The starting design is a 72-residue, largely helical minibinder aimed at a Sel1 repeat family protein from Pseudomonadaceae. At this stage, the modelling cannot place it reliably on the target. All structures and outcomes here are predictions, with no binding measurements behind them.

Target sequence: MRTLNVSSFIFGLAIHCAPVFASTLSPAAEQHYEQARSSLEQAQQMLADSKGFSAGKLEVVIDNANAELQKATELGHPAAAFFQARLILNMPGSDTEKRSQACSLLESWAEKGFVAAAVMNFRKCDRSYLRFDDASPEHQAVLRALSSSLAGSDPAQAHYPFPQDASQCFGAGATEIVALSQAQFRAEAEYILGSTQQPEDADTAKRLVAWLDASADHGCQMAMDPRPFLRKLSGNQ

Starting binder: MTEEEFIKEHLETLRRILVTLGSQGVPPEAILRAIVEYLIEKNGDDDFDEDELEDEVKDDLRDEGFDDEFFD

Co-folded model of the target and the binder:
Amino acid sequence: MRTLNVSSFIFGLAIHCAPVFASTLSPAAEQHYEQARSSLEQAQQMLADSKGFSAGKLEVVIDNANAELQKATELGHPAAAFFQARLILNMPGSDTEKRSQACSLLESWAEKGFVAAAVMNFRKCDRSYLRFDDASPEHQAVLRALSSSLAGSDPAQAHYPFPQDASQCFGAGATEIVALSQAQFRAEAEYILGSTQQPEDADTAKRLVAWLDASADHGCQMAMDPRPFLRKLSGNQ
Amino acid sequence: MTEEEFIKEHLETLRRILVTLGSQGVPPEAILRAIVEYLIEKNGDDDFDEDELEDEVKDDLRDEGFDDEFFD
């Protein structure tokens, strides 16, 4: 027998393992997430039922949904992690450790290409008074996570759209929650990268203009502002 | 029992409903109606006015630190 059979066997195993990691969650993680989504749909149907609903049943359905989201998150489900982090970060009075863990979870997923997690990390974990301080390590970490989220495949691609609070690109007002596609979240991330850094020199200004132009090309209304002083500094008229 | 005392008795359940549905992007108006209907079912024989109950729920959630933007 020729060595080709051994080479094909080894090559086939490596290919099989690599694609599964890049695009596929464990069946258990997906099943827990789907159960949570089903329970939340059931809760919404109960609320819409003109015949009323059982208060005890609603509470059970909500508790089941949260338990299933937690299980899916523990199994590495990116969409479950997004919603669990959103739950923690929107809860007034959540302790500092839980908030820090939620922010670390979002940053970790952003580094893996999950752009909605990167945008939420900016919105909920990057304090606004640090956003224009180039010495701020917190803001710089947020910018790196945003850049990383744009460089690779999105592990949550199949689970878009996701909710975005007060969208800078696609919202009508500060209190609006909009469901954004993956492409729309990319435009949000590009806008943040282009609009939350100081143009220290012409090379920096060129990079900021490039981000804003990409964001505008993807439909971001806030990125369409001509910004003549930034463009002049960049040398791009 | 006053409406305020009644709402506070259920406050932990209300928080779970609010934050769970909110984390899914359910509009705040729909969440508030869900909370009020939950409390009406739990009310038993008390005859709280639905509109007064809704206003009390908003006030109590604000006291718990939920943002005014949530109720717009």

Substitutions are always in the binder, and each design is built on and compared with the incumbent, the best one so far.

## Design 1: V19F and E41Y

V19F with E41Y makes for a worse predicted binder. Both add aromatic bulk, on helices 1 and 2 respectively, but neither version docks convincingly, so contacts cannot explain the drop.

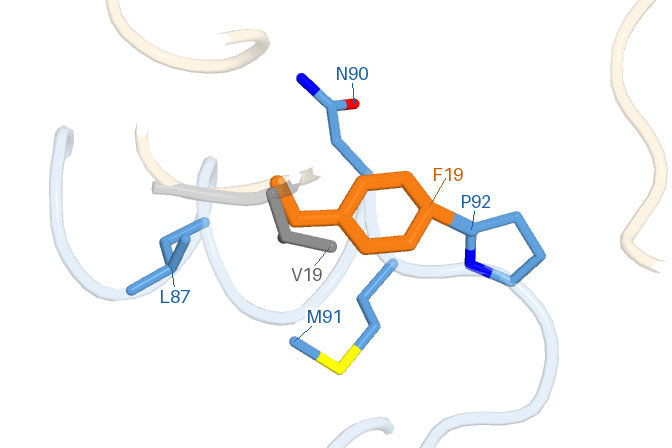
V19F near target L87, N90, M91 and P92, with the old side chain gray, the new one orange and target residues blue. Only one of the repeated predictions is pictured each time, with dashes for its possible hydrogen bonds; only those that persist from model to model count as bonds in the text.

## Design 2: E41V and F66M

Carrying E41V and F66M, the binder is predicted to underperform the incumbent. Helix 2 loses a charge and a loop loses an aromatic ring, but there is still no dependable interface to interpret.

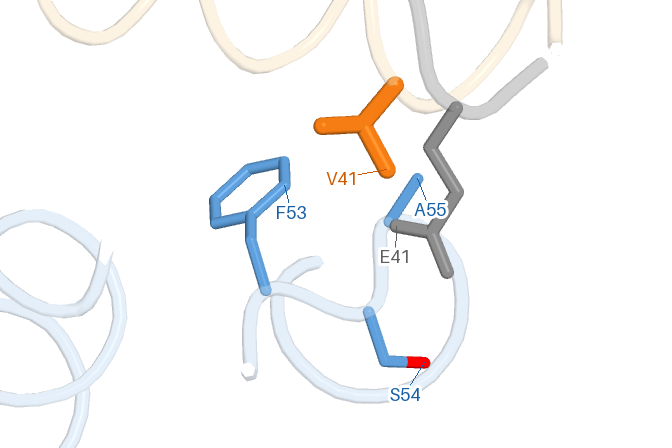
E41V beside target F53, S54 and A55.

## Design 3: E41I

With E41I alone, the modelled complex seems more loosely bound, and its placement remains uncertain. A hydrophobic side chain here is not enough to establish an interface.

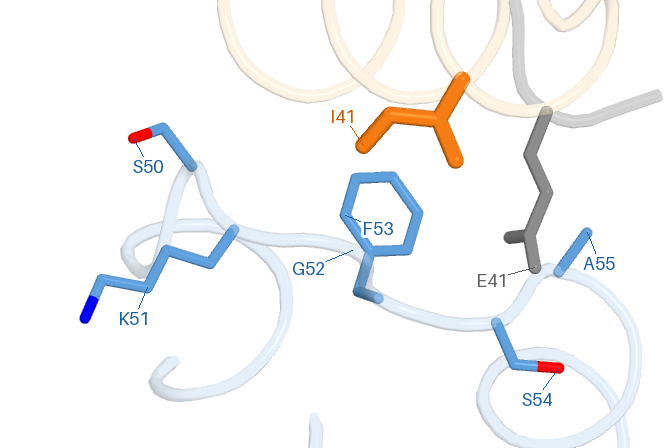
E41I beside the target stretch from S50 to A55.

## Design 4: G22L

G22L makes for a far better predicted binder and becomes the incumbent. The binder now settles into a defined position, with the backbone of L22 hydrogen bonding to target R86. Since that bond does not use the side chain, my inference is that replacing flexible glycine steadies helix 1 and helps present its binding face.

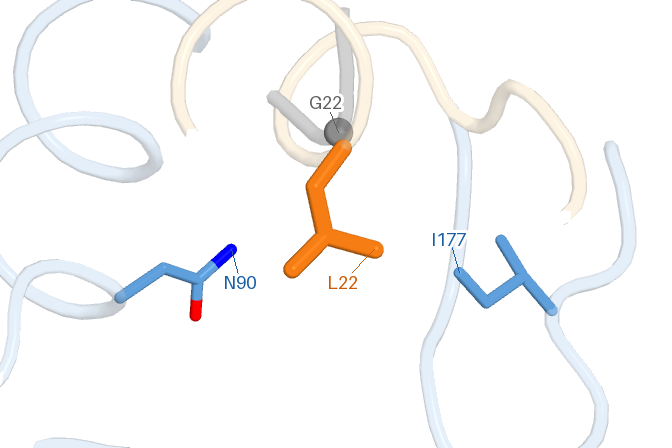
G22L near target N90 and I177.

## Design 5: I17F and V26N

The binder with I17F and V26N is predicted to fall far short of the incumbent. In the incumbent, I17 on helix 1 rests against target L58, and V26 in the following loop against target Q44. The variant has no reliable placement; either the larger ring or the polar amide could be responsible.

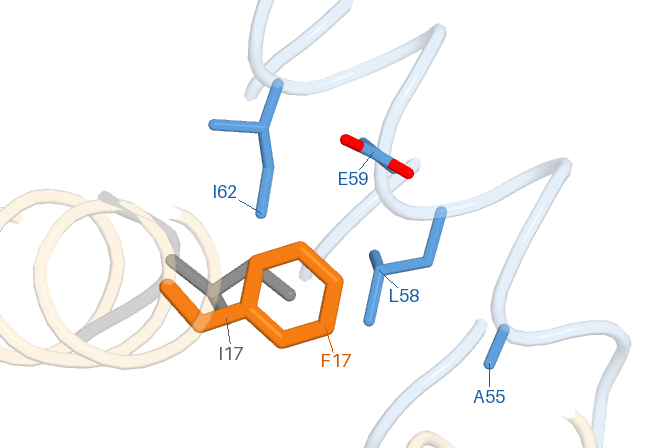
I17F among target A55, L58, E59 and I62.

## Design 6: F66D

With F66D, the modelled complex seems much more loosely bound. The binder's loop residue F66 lies against target P92, and with aspartate the docking becomes uncertain. Aromatic rings pair well with proline, whereas a small charged group probably cannot replace that nonpolar surface.

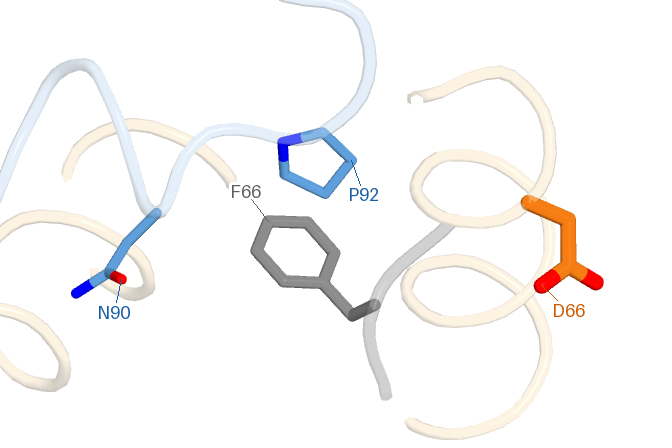
F66D near target N90 and P92, with the variant laid onto the earlier design's pose.

## Design 7: S23Y and E37V

S23Y with E37V makes for a far worse predicted binder. S23 on helix 1 nestles against target R86 and L87, with a backbone hydrogen bond to R86, while E37 on helix 2 touches target F53. The defined binding mode disappears. Tyrosine may be too large for the serine's space, though E37V could contribute.

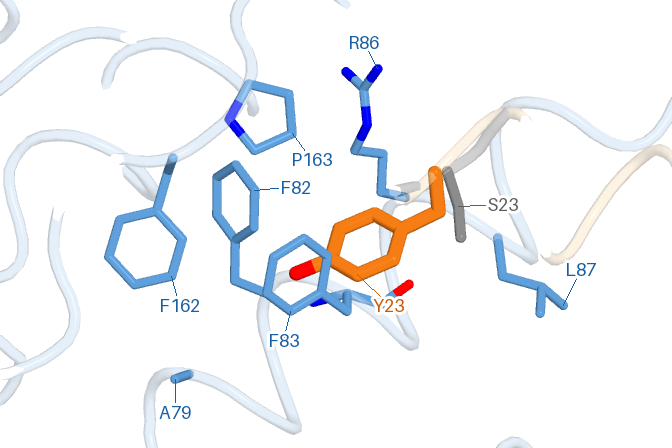
S23Y among target F82, F83, R86 and L87, with the variant laid onto the earlier design's pose.

## Design 8: I17K and E41S

Carrying I17K and E41S, the binder is expected to underperform the incumbent badly, and it no longer docks convincingly. Lysine puts a charge where isoleucine meets target L58. Serine probably lacks the reach of E41, which lies along target S54 and A55 and hydrogen bonds to the A55 backbone. Either change could do the damage.

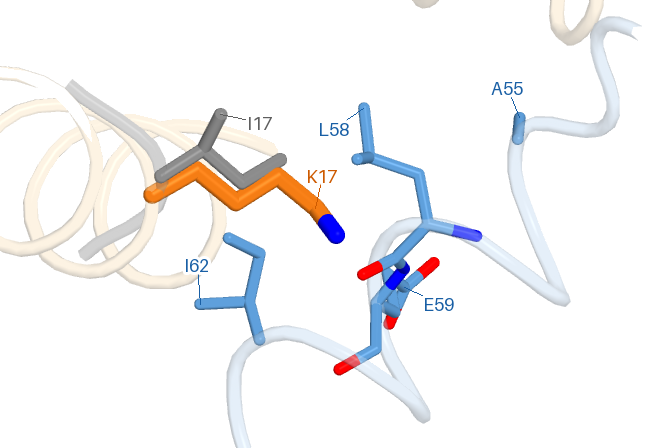
I17K near target L58, E59 and I62, with the variant laid onto the earlier design's pose.

## Design 9: E37S and E41T

With E37S and E41T, the modelled complex seems much more loosely bound. S37 still touches target F53 and T41 still touches target A55, but the S54 contact and the hydrogen bond to A55 are gone. Elsewhere, binder L22 gains target N90 while binder I17 loses target L58. The missing hydrogen bond is a plausible cause, although the pair cannot be separated.

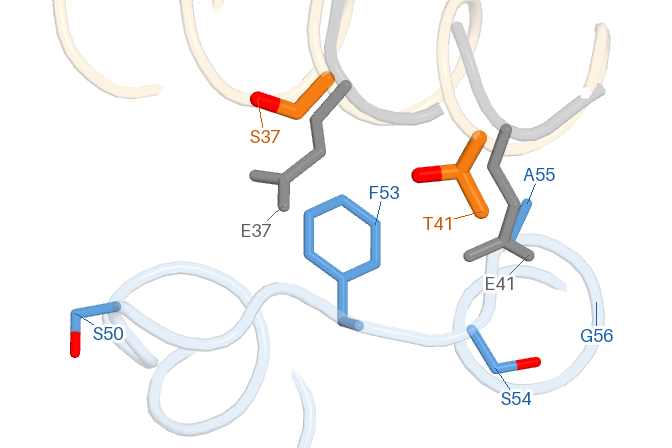
E41T and E37S beside target F53, S54 and A55.

## Design 10: R16Y and V19E

R16Y with V19E makes for a far worse predicted binder, with no trustworthy placement. On helix 1, R16 forms a salt bridge with target D63, and V19 sits against target L87, N90 and M91. Tyrosine cannot make that charge pair, and glutamate brings a charge to a largely nonpolar patch, so both are suspects.

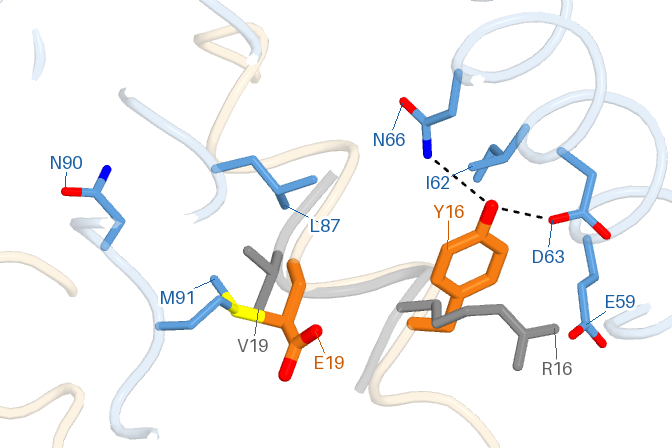
R16Y and V19E near target D63, L87, N90 and M91.

## Design 11: Q24A and E37D

The binder with Q24A and E37D is predicted to outperform the incumbent, and both substitutions carry forward. The shorter side chains keep their partners: target L40 and F83 for A24 on helix 1, and target F53 for D37. Binder S23 gains a hydrogen bond to target N90. Alanine may let the helix seat better against this hydrophobic patch, but neither substitution is tested alone.

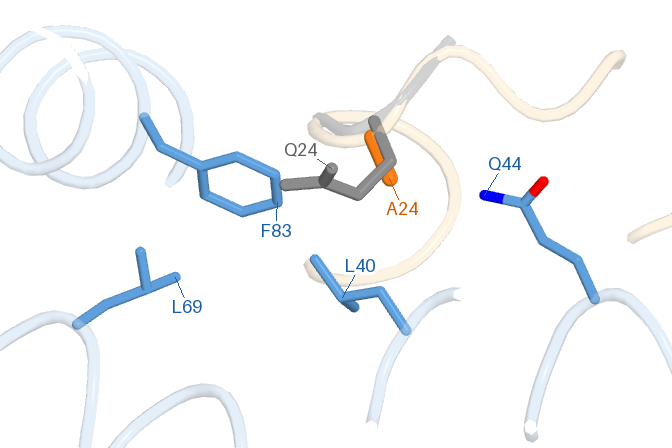
Q24A near target L40, Q44 and F83.

## Design 12: L22Y and A34L

With L22Y and A34L, the modelled complex seems more tightly bound, making this the incumbent. Y22 keeps the backbone bond to target R86 and the N90 contact, and extends to target I177 and D165, hydrogen bonding to the latter. On helix 2, A34 meets only target L47, whereas L34 also reaches M46 and F53.

Binder A30, Y38 and E41 pick up target L47, L58 and F53, respectively. Both substitutions appear to cover additional surface with suitable chemistry, so the credit stays with the pair.

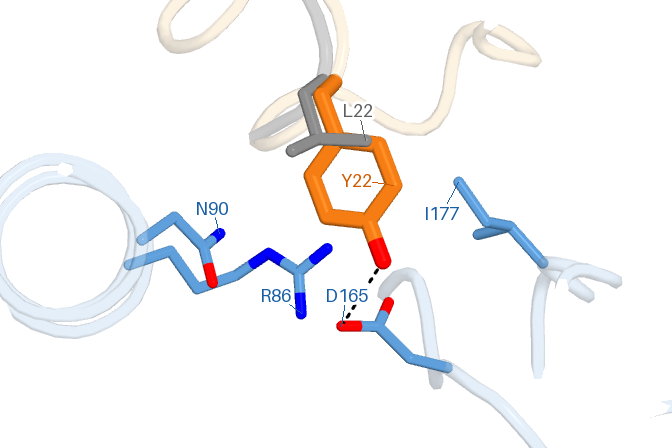
L22Y among target R86, N90, D165 and I177.

## Design 13: E64F

E64F makes for a worse predicted binder. Position 64, on helix 3, only grazes target P92 with either side chain. Binder E69 loses its salt bridge to target K124, though it also escapes the like charge of target D165. The cost may be indirect, through a shift in the binder's tail.

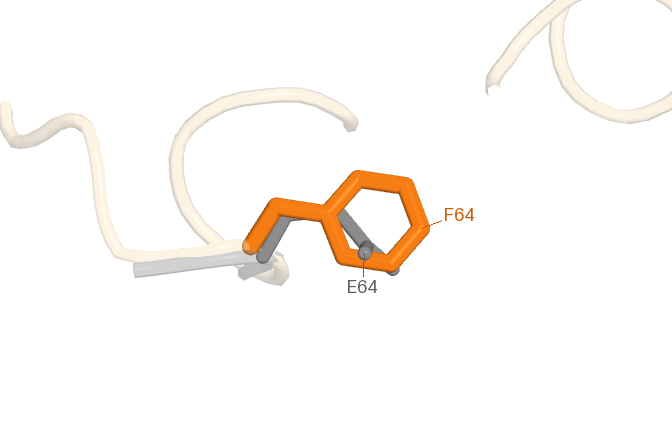
E64F, with no target residue close enough to be drawn.

## Design 14: Y22W and E64V

Carrying Y22W and E64V, the binder is expected to underperform the incumbent. W22 retains target N90 but loses D165, I177 and the backbone bond to R86, suggesting that tryptophan fits less well than tyrosine. Binder S23 also loses its hydrogen bond to the R86 backbone. V64 stays peripheral and E69 again leaves target K124 and D165, so both substitutions may contribute.

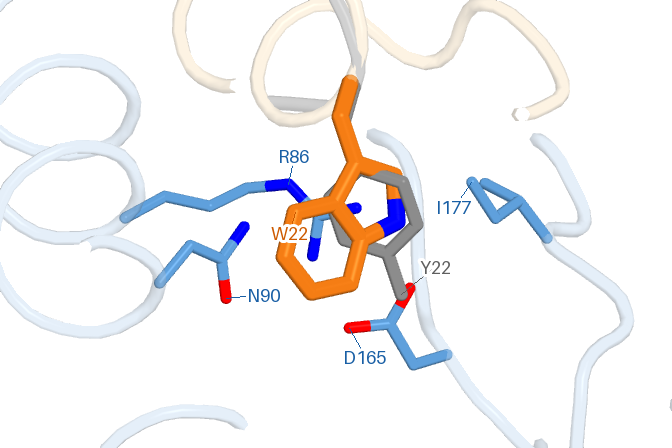
Y22W near target R86, N90, D165 and I177.

## Design 15: L21A and E64H

With L21A and E64H, the modelled complex seems much more loosely bound, and its geometry becomes uncertain. L21 on helix 1 leans on target I62, which alanine may be too short to reach. Since E64 hardly meets the target, L21A is the likelier culprit, though that is an inference.

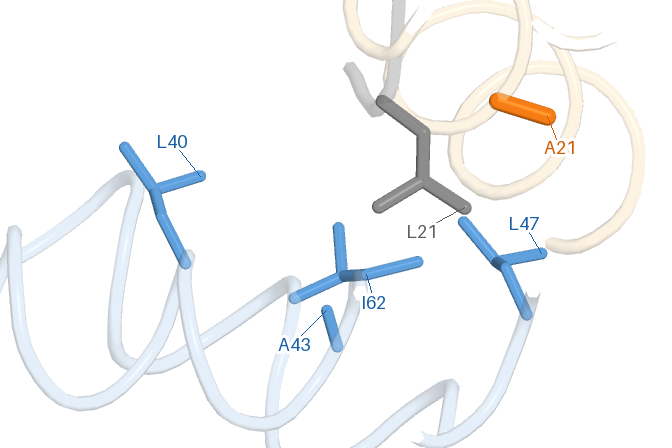
L21A among target L40, A43, L47 and I62.

## Design 16: T20S and S23A

T20S with S23A makes for a far worse predicted binder. Without threonine's methyl, S20 keeps target I62 and the hydrogen bond to N66 but loses L87. Without serine's hydroxyl, A23 loses the hydrogen bonds to target N90 and the R86 backbone, although its own backbone still bonds to R86.

The binder shifts: R16 and I17 gain contacts around target E59, while L21, Y22 and A24 lose target I62, D165 and L40, respectively. These small groups seem to help hold helix 1 in register.

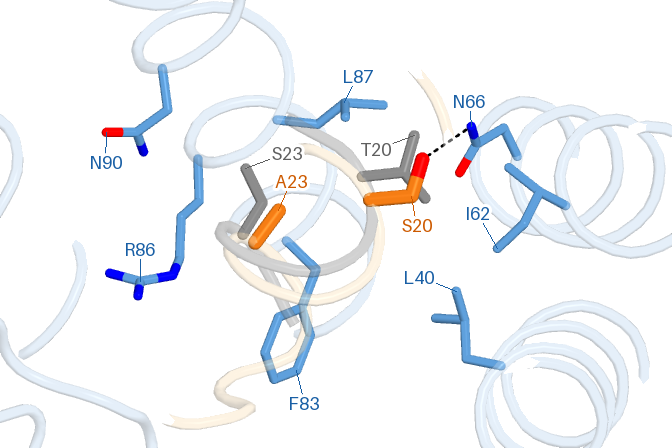
S23A and T20S near target I62, N66, R86, L87 and N90.

## Design 17: E64L

The binder with E64L is predicted to underperform the incumbent. Leucine, like glutamate, only brushes target P92, and binder E69 again parts from target K124 and D165. The repetition suggests that E64 helps position the tail, though its direct contacts do not show how.

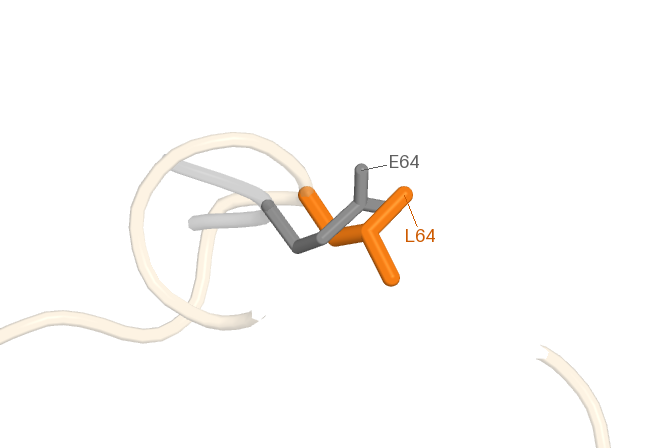
E64L, with no target residue near enough to be drawn.

## What this target wants

Design 12 is the overall best, with a confidently modelled interface and far better predicted binding than the start. Its net substitutions are G22Y, Q24A, A34L and E37D.

Final binder: MTEEEFIKEHLETLRRILVTLYSAGVPPEAILRLIVDYLIEKNGDDDFDEDELEDEVKDDLRDEGFDDEFFD

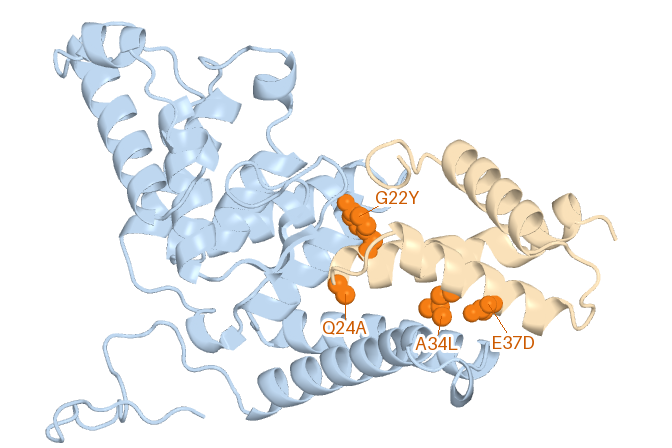
The final complex, with the target pale blue, the binder pale orange and side chains that differ from the start as orange spheres.

The predictions favor an interface centered on binder helix 1. Aliphatic I17, V19 and L21 cover target L58, I62, L87 and M91, while R16 pairs with target D63. T20 and S23 supply compact hydroxyl side chains for target N66, R86 and N90. Tyrosine at 22 reaches target D165, and alanine at 24 suits target L40 and F83.

On helix 2, they favor hydrophobic L34 against target M46, L47 and F53, with D37 beside F53 and E41 reaching the target's A55 backbone. Binder Y38 and K42 also engage target E59, though neither is varied. Toward the tail, keep aromatic F66 on target P92, and keep glutamate at 64.

The predictions argue against charges on the nonpolar contacts, large rings at 17 or 23, tryptophan at 22, shortening 20, 21 or 41, and hydrophobic residues at 64. Many of these warnings rest on paired substitutions, so they are less certain than those from G22L, F66D, E64F and E64L, each tested alone.